Q: The target is a general stress protein from Alphaproteobacteria, possibly a single domain of it, with this sequence: MTDKTHTEKLRRALFDTLDDERTGMLGVQGSPDHMQPMTHFFDPDTQVLWFISGRDTDLVKQVKASPHKAHFTVTAGDRSLYACISGQLAQVENRAKLEELWSPVAAMWFDGDIDDPNVALLSMPLSEAAVWTVEAGALRFGMEMVRGAAGAHDPDLGEHGVLEFSRVA

The starting minibinder has this sequence: NNMSLEEIREFLRELAYIIIQISISIKSLKNALEEYDLSDDDKKEIKSIIESLKETNEKLDEIYLKYKKKLR

The predicted pose of the binder on its target:
């Protein structure tokens, strides 16, 4: 046992990756549009992903009328972790939060104009995340899934788990 | 008081959710002012409701910050 310890280890690894990385791919579930790269801001205490985007993008238009289930993917820079995170993506009006997140990097996307009417604040409280970890040795072998080929097959190449972020609502 | 660190985190998550729901409602009401041909009286009332919701979020944010400090 220690499923709780395993889950907590994966949670910490996911949260570390969300803090270390600045972008991932975001898309609304069931949308005919492709996922798009997004700079994220993650709050580990509340387990909310925040995004600042343009009001006229296809992504924002899809959630303008109501929240929608969405997926956000992130990969650790050393490729030791891959994750697909789901939650309800919504456009919000919250000036205090926008000011909190408005950083030099965010300012570059809108020429420093936080009052640009094209600025859209999005929230995605985490609901679930599928997480895969990959051991450093496995990365060296190139991790292609070719059964019966000359490649090594080692069941200790990584871990997988699904994390639930209970809103319990 | 008697709250554990995990209970504080759970409370902060609930507050954040409530603040987000209010923020969505504010955005929806602002969209309605642009989308629908409302009477002048109804526009004034909706704008007043928006301000009340913003004030509510400010109070919730004060409580949020108070408890967030307890995590450090």
């Amino acid at each position: 046992m220690t499923d709780k310890t395993h889950t907590e280890k994966l949670r910490r690894a996911l949260f570390d990756t969300l803090d270390d990385e600045r972008t991932g791919m975001l898309g609304v579930q069931g949308s005919p549009d492709h996922m798009q790269p997004m700079t994220h801001f993650f709050d580990p205490d509340t387990q909310v992903l925040w995004f600042i985007s343009g009001r006229d993008t296809d992504l924002v238009k899809q959630v303008k009328a109501s929240p929608h289930k969405a997926h956000f993917t992130v990969t650790a820079g050393d490729r030791s972790l891959y994750a697909c995170i789901s939650g309800q993506l919504a456009q919000v009006e919250n000036r205090a939060k926008l000011e909190e997140l408005w950083s030099p990097v965010a300012a570059m996307w809108f020429d420093g104009d936080i009052d640009d009417p094209n600025v859209a604040l999005l929230s995605m409280p985490l609901s679930e995340a599928a997480v895969w970890t990959v051991e450093a040795g496995a990365l060296r072998f190139g991790m292609e899934m070719v059964r019966g080929a000359a490649g090594a097959h080692d069941p200790d190449l990584g871990e997988h788990g699904v994390l639930e972020f209970s809103r319990v609502a | 008081n008697n709250m554990s660190l995990e209970e504080i985190r759970e409370f902060l998550r609930e507050l954040a959710y409530i603040i987000i729901q209010i923020s969505i409602s504010i955005k929806s009401l602002k969209n309605a002012l642009e989308e629908y041909d409302l009477s002048d009286d109804d526009k004034k009332e909706i704008k007043s409701i928006i301000e009340s919701l913003k004030e509510t979020n400010e109070k919730l944010d004060e409580i949020y910050l108070k408890y967030k400090k307890k995590l450090r």

A: Every structure and every effect on binding discussed here comes from computational prediction, and none has been measured.

Q: What happens with Tyr17Lys and Lys27Leu together, both in the binder's first helix?

A: The mutant ranks worse and has no reliably predicted placement on the target. In the starting design, Tyr17 rests against the target's Arg167, and Lys27 against its Gln91. A lysine might be repelled by that arginine, but the effects of the two replacements cannot be separated. Neither is kept.

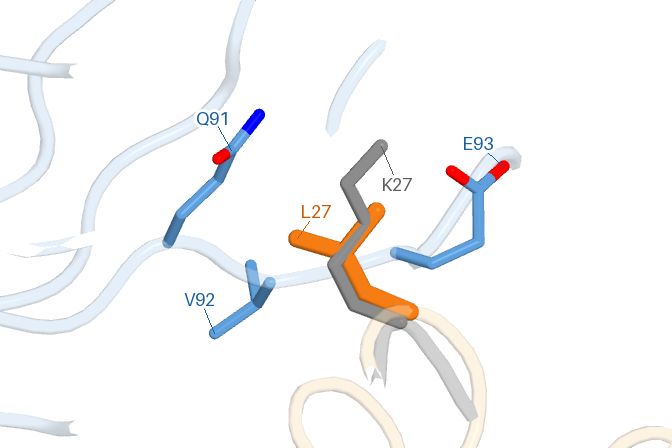
Lys27Leu, overlaid on the earlier design's pose near target Gln91, Val92 and Glu93, with the old side chain gray, the new one orange and target residues blue. Each close-up shows one of several predicted models, with close polar atoms joined by dashes; some don't hold up in repeat predictions, and the text doesn't count them.

Q: And Lys27Ser alone?

A: Predicted binding is stronger. The long lysine lay against the target's Gln91, whereas the serine touches neighboring Val92. A small polar side chain may let the helix settle more easily against this stretch. This becomes the best design so far.

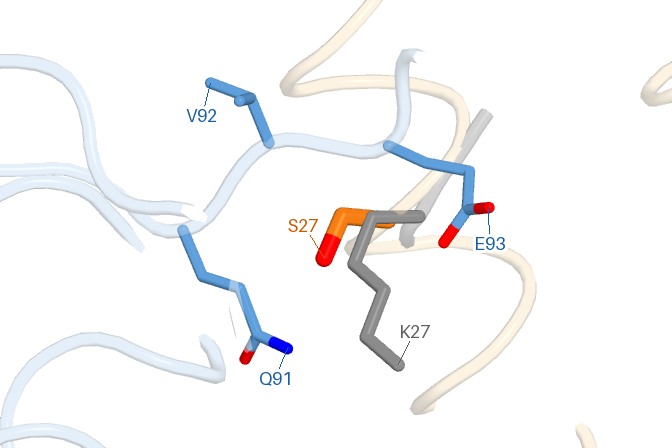
Lys27Ser beside target Gln91, Val92 and Glu93.

Q: With Ser27 in place, how does Ile20Tyr fare, also in the first helix?

A: It ranks far lower. Ile20 nestles against Val48 and Trp50, a hydrophobic patch on a target strand, and with tyrosine the complex is no longer predicted with confidence. The larger ring and its polar hydroxyl probably do not fit there, so isoleucine stays.

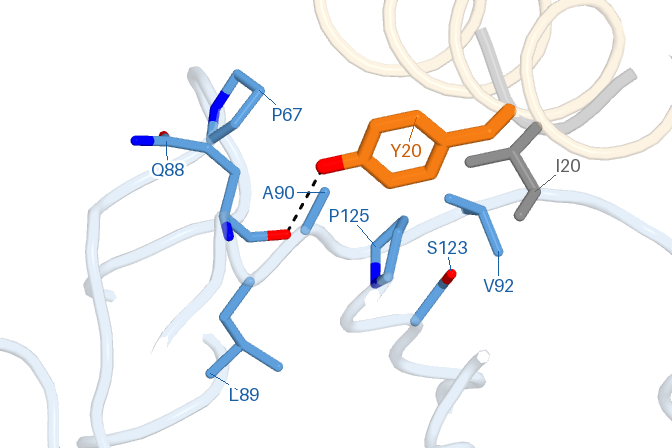
Ile20Tyr with nearby target residues, including Ala90, Val92, Ser123 and Pro125.

Q: What does Ser27Val do?

A: It is computed to be unfavorable. Valine touches the target's Val92 just as serine does. Elsewhere, binder Arg13 gains contact with target Asp45, binder Asn31 hydrogen-bonds to the backbone of target Lys64, and binder Lys54 forms a salt bridge with target Glu93. These gains do not explain the decline, though a branched side chain may be awkward here. Ser27 remains.

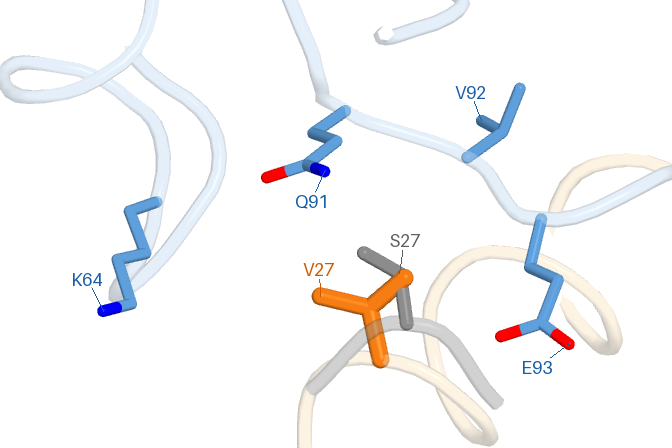
Ser27Val near target Lys64, Gln91, Val92 and Glu93.

Q: How about Glu14Trp with Ile26Lys, both in the first helix?

A: The modelled interface deteriorates sharply, leaving the binder's position uncertain. Glu14 had no lasting contact with the target, while Ile26 lay against the target's Glu93. Losing that packing could matter, even though lysine offers a complementary charge, but the tryptophan may contribute too. Both are dropped.

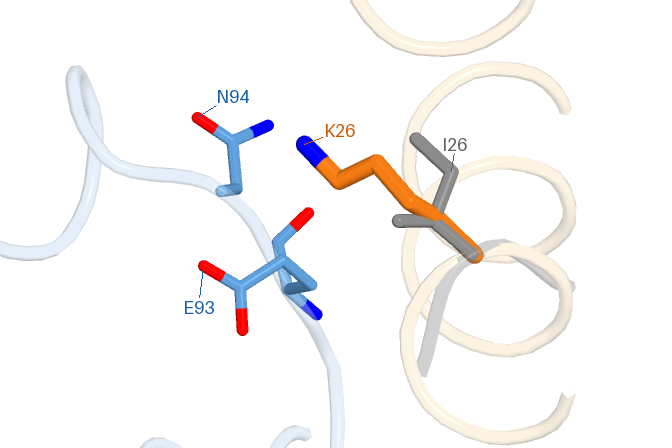
Ile26Lys, overlaid on the earlier design's pose near target Glu93 and Asn94.

Q: What comes of Ala16Gln, in the same helix?

A: This mutant ranks higher. Alanine reached only the target's Thr46, and glutamine keeps that contact while extending to Trp50. The longer side chain probably covers more of the patch beside binder Ile20, with an amide end that tolerates water. Gln16 joins Ser27 in the best design so far.

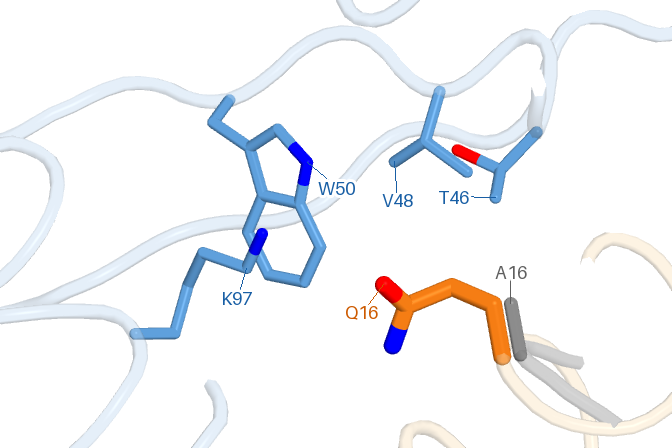
Ala16Gln with target Thr46, Val48, Trp50 and Lys97.

Q: What is the effect of Glu14Asp?

A: The ranking is essentially unchanged. Neither acid makes a persistent contact with the target, so shortening the side chain while keeping its charge appears to matter little. Glu14 is retained.

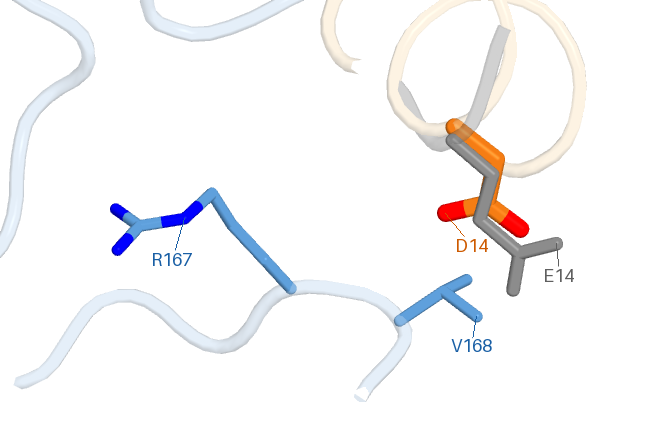
Glu14Asp with target Arg167 and Val168.

Q: And Asn31Met, farther along the first helix?

A: Predicted binding is much weaker. Asparagine only grazes Lys64 and Ala65 in a target loop, while methionine lies against Lys64. The closer contact does not account for such a drop, although a long hydrophobic side chain may be ill suited to this polar edge. Asn31 stays.

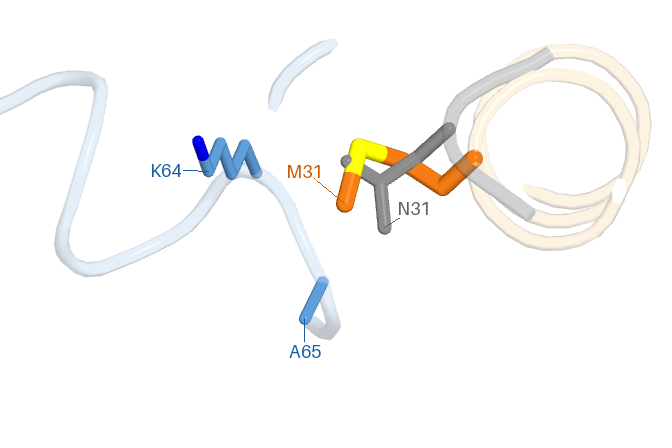
Asn31Met beside target Lys64 and Ala65.

Q: What about Glu14Tyr?

A: It ranks about level and is not adopted. Like glutamate, tyrosine finds no stable partner on the target. Since position 14 accepts an aromatic ring, Ile26Lys looks the likelier cause of the earlier drop with Glu14Trp, though that remains an inference.

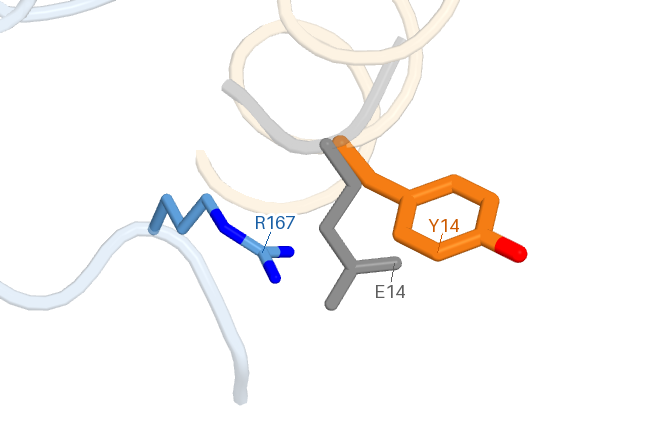
Glu14Tyr with target Arg167.

Q: How does Leu71Asp do, near the end of the binder's second helix?

A: The mutant ranks worse. Leucine rested against the target's Asp45, and aspartate puts a negative charge beside that acid. The binder also loses the salt bridge from Arg9 to target Asp45, the contact of Gln16 with target Trp50, and the hydrogen bond from Tyr64 to target Asp43. Repulsion plausibly disturbs this whole end of the interface, and Leu71 is kept.

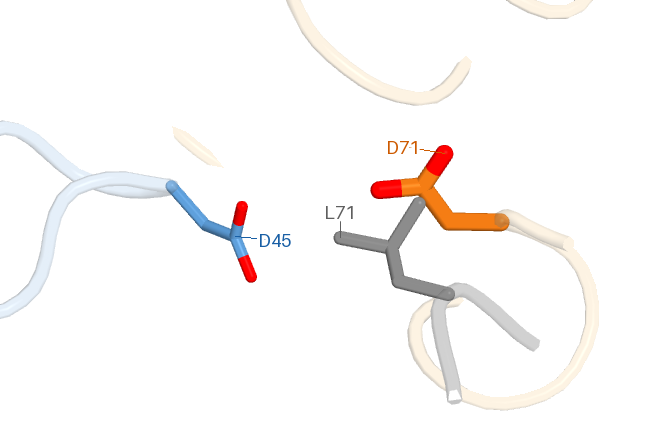
Leu71Asp next to target Asp45.

Q: Back in the first helix, what does Lys30Asn do?

A: Predicted binding hardly changes. Lysine lies along the target's Glu93 and forms a salt bridge with it, whereas the shorter, neutral asparagine only brushes it. The charge pair seems dispensable, perhaps because water competes for both partners. Lys30 stays.

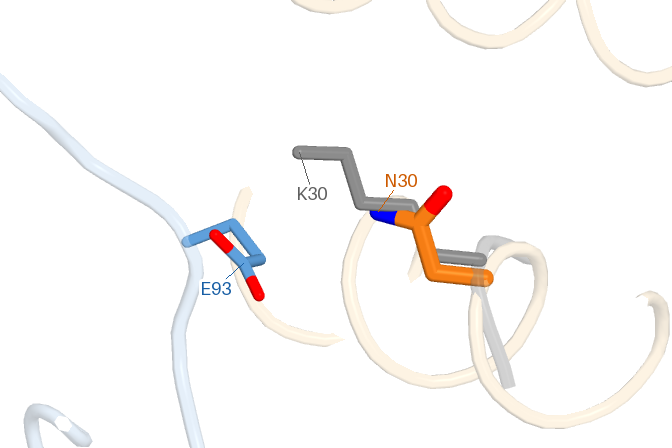
Lys30Asn beside target Glu93.

Q: And Ser23Gly, in the middle of that helix?

A: The modelled interface improves. Serine touched the target's Val92 and hydrogen-bonded to Asn94 and the backbone of Glu93. Glycine retains only the hydrogen bond from its own backbone to that of Glu93. Binder Asn31 gains contact with target Lys64, while binder Ser27 and Lys30 lose their packing against target Val92 and Glu93, respectively.

The contacts alone do not explain the gain. Glycine usually costs helix stability, but here it may let the backbones meet more comfortably. The best design so far now carries Gln16, Gly23 and Ser27.

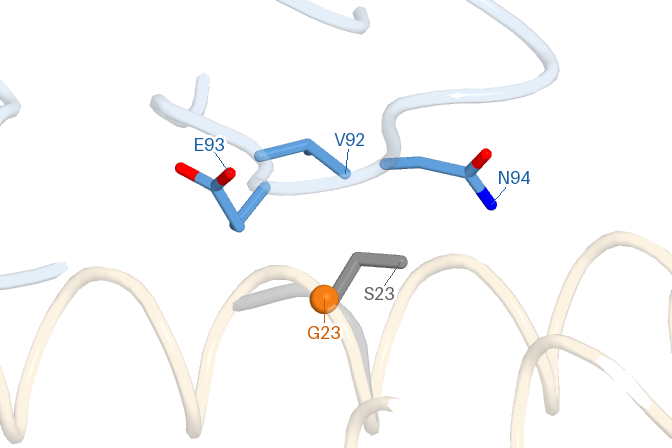
Ser23Gly with target Val92, Glu93 and Asn94.

Q: What follows from Arg13Ile, earlier in the first helix?

A: It is computed to be strongly unfavorable. Arginine stretches across the target's Thr46 and Gln47, and with isoleucine no dependable binding arrangement emerges. A short, branched hydrophobic residue probably cannot replace that reach over a polar surface near acidic residues. Arg13 remains.

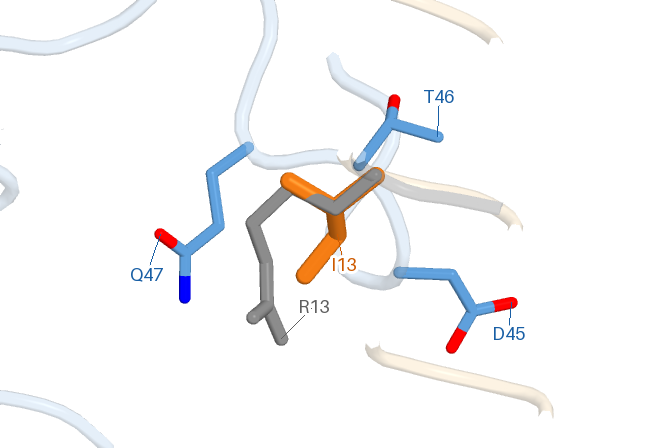
Arg13Ile, overlaid on the earlier design's pose near target Asp45, Thr46 and Gln47.

Q: How does Asp40Lys compare, in the second helix?

A: It makes no appreciable difference to the ranking. Neither residue engages the target consistently, which probably explains why reversing the charge is tolerated. Asp40 is left as it is.

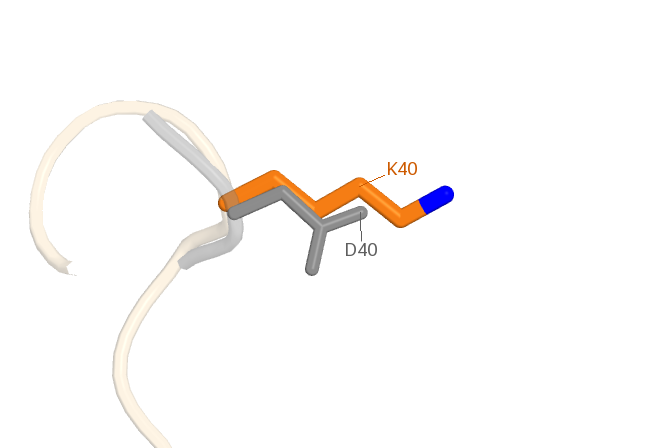
Asp40Lys, with no target residue close enough to be drawn.

Q: What about Leu12Ile in the first helix together with Lys68Glu in the second?

A: The pair ranks far worse, and the prediction cannot settle on a complex. Leu12 only skimmed the target's Thr46, but Lys68 formed salt bridges with its Asp43 and Asp45. Glutamate would turn that attraction into repulsion, a plausible cause that this mutant does not isolate. Neither replacement is kept.

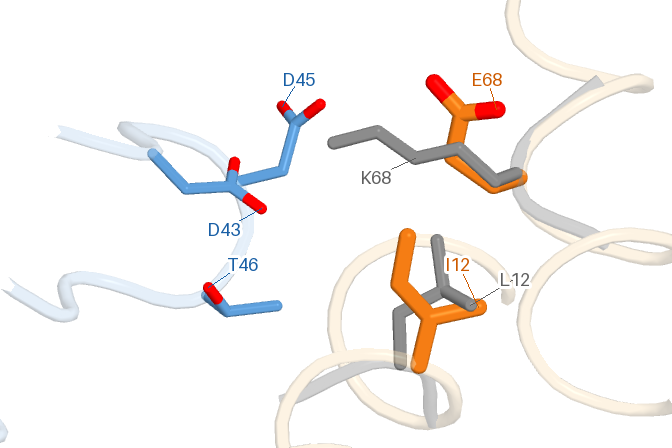
Lys68Glu and Leu12Ile, overlaid on the earlier design's pose near target Asp43, Asp45 and Thr46.

Q: And Leu12Ile paired instead with Asp61Thr, in the second helix?

A: This mutant ranks about the same as the best design so far and is not carried forward. Ile12 sits more firmly against the target's Thr46. Asp61 hydrogen-bonded to target Asn94, whereas threonine just grazes target Ala96, and binder Asn31 loses contact with target Lys64. Gains and losses may cancel, but the tolerance of Ile12 here points toward Lys68Glu as the trouble in the previous pair.

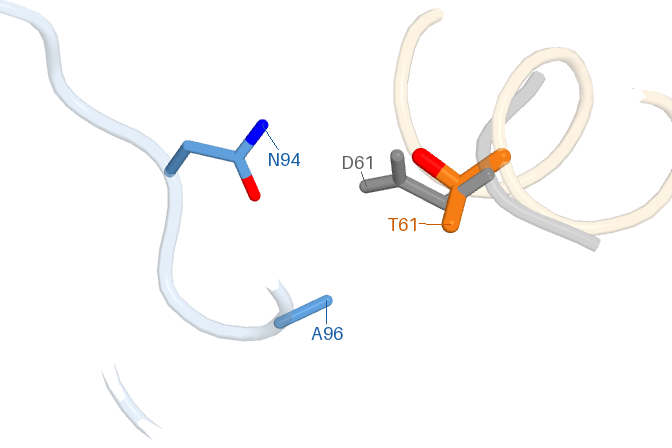
Asp61Thr with target Asn94 and Ala96.

Q: What happens with Tyr17Asp in the first helix and Tyr64Phe in the second?

A: Predicted binding is stronger, and both are kept. Where Tyr17 leaned against the target's Arg167, aspartate forms a salt bridge with it. Phe64 preserves the contact with target Thr46 but lacks the hydroxyl that bonded to target Asp43. The new charge pair is an appealing explanation, consistent with the lower rank of the mutant containing Lys17, but neither replacement is tested alone.

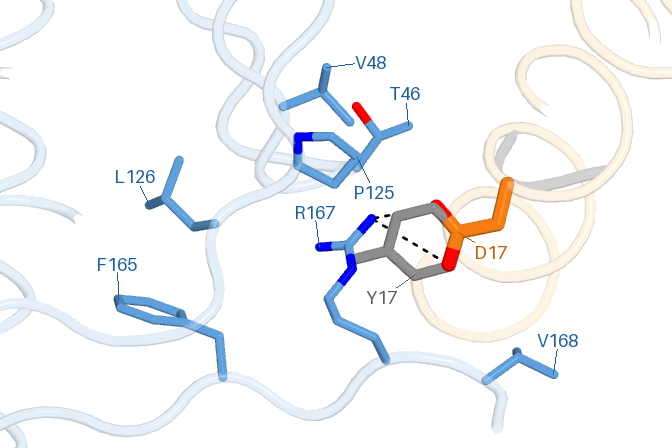
Tyr17Asp with surrounding target residues, including Val48, Pro125, Phe165 and Arg167.

Q: Which design is best overall?

A: That last mutant, which combines Ala16Gln, Tyr17Asp, Ser23Gly, Lys27Ser and Tyr64Phe. It ranks far above the starting design, and its interface is predicted with confidence. Its sequence is: NNMSLEEIREFLRELQDIIIQIGISISSLKNALEEYDLSDDDKKEIKSIIESLKETNEKLDEIFLKYKKKLR

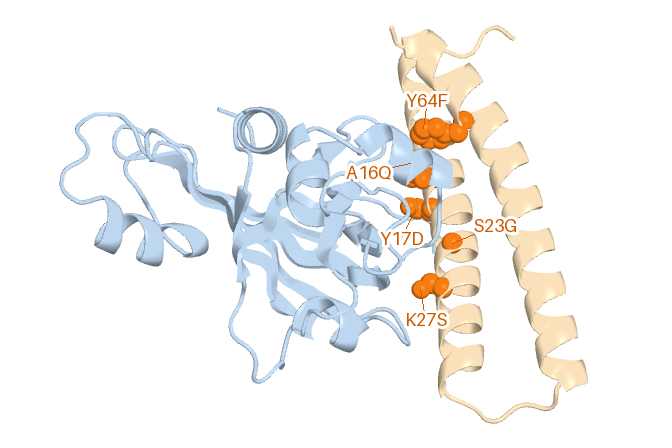
The whole final complex, with the target pale blue, the binder pale orange and the side chains that differ from the start as orange spheres.

Q: So what does this target want from a binder?

A: The predictions favor a first helix that covers the target's Val48 and Trp50 with a moderately sized hydrophobic residue, Ile20, and has the longer polar Gln16 beside it, reaching Thr46 and Trp50. Binder Arg13 lies over target Thr46 and Gln47, and binder Ile24 meets target Pro67 and Ala90.

Along the target's Gln91 to Glu93, small side chains are favored at binder positions 23 and 27. Gly23 makes a backbone hydrogen bond with Glu93, and Ser27 now rests against Gln91. Binder Ile26, against Glu93, seems worth preserving.

Charges appear to matter most around the target's Asp43 and Asp45. Binder Lys68 pairs with both and Arg9 with Asp45, while binder Leu71 and Phe64 supply hydrophobic contact with Asp45 and Thr46, respectively. An acid at binder position 17 complements target Arg167, although its separate contribution is unknown. Binder positions 14, 30 and 40 tolerate the replacements tried.

The predictions argue against tyrosine at binder position 20, isoleucine at 13, valine at 27, methionine at 31, and an acid at 71 or probably at 68. Extra contacts are no guarantee of a higher rank, so the favored design pairs small residues where the helix runs close to the target with complementary charges around it.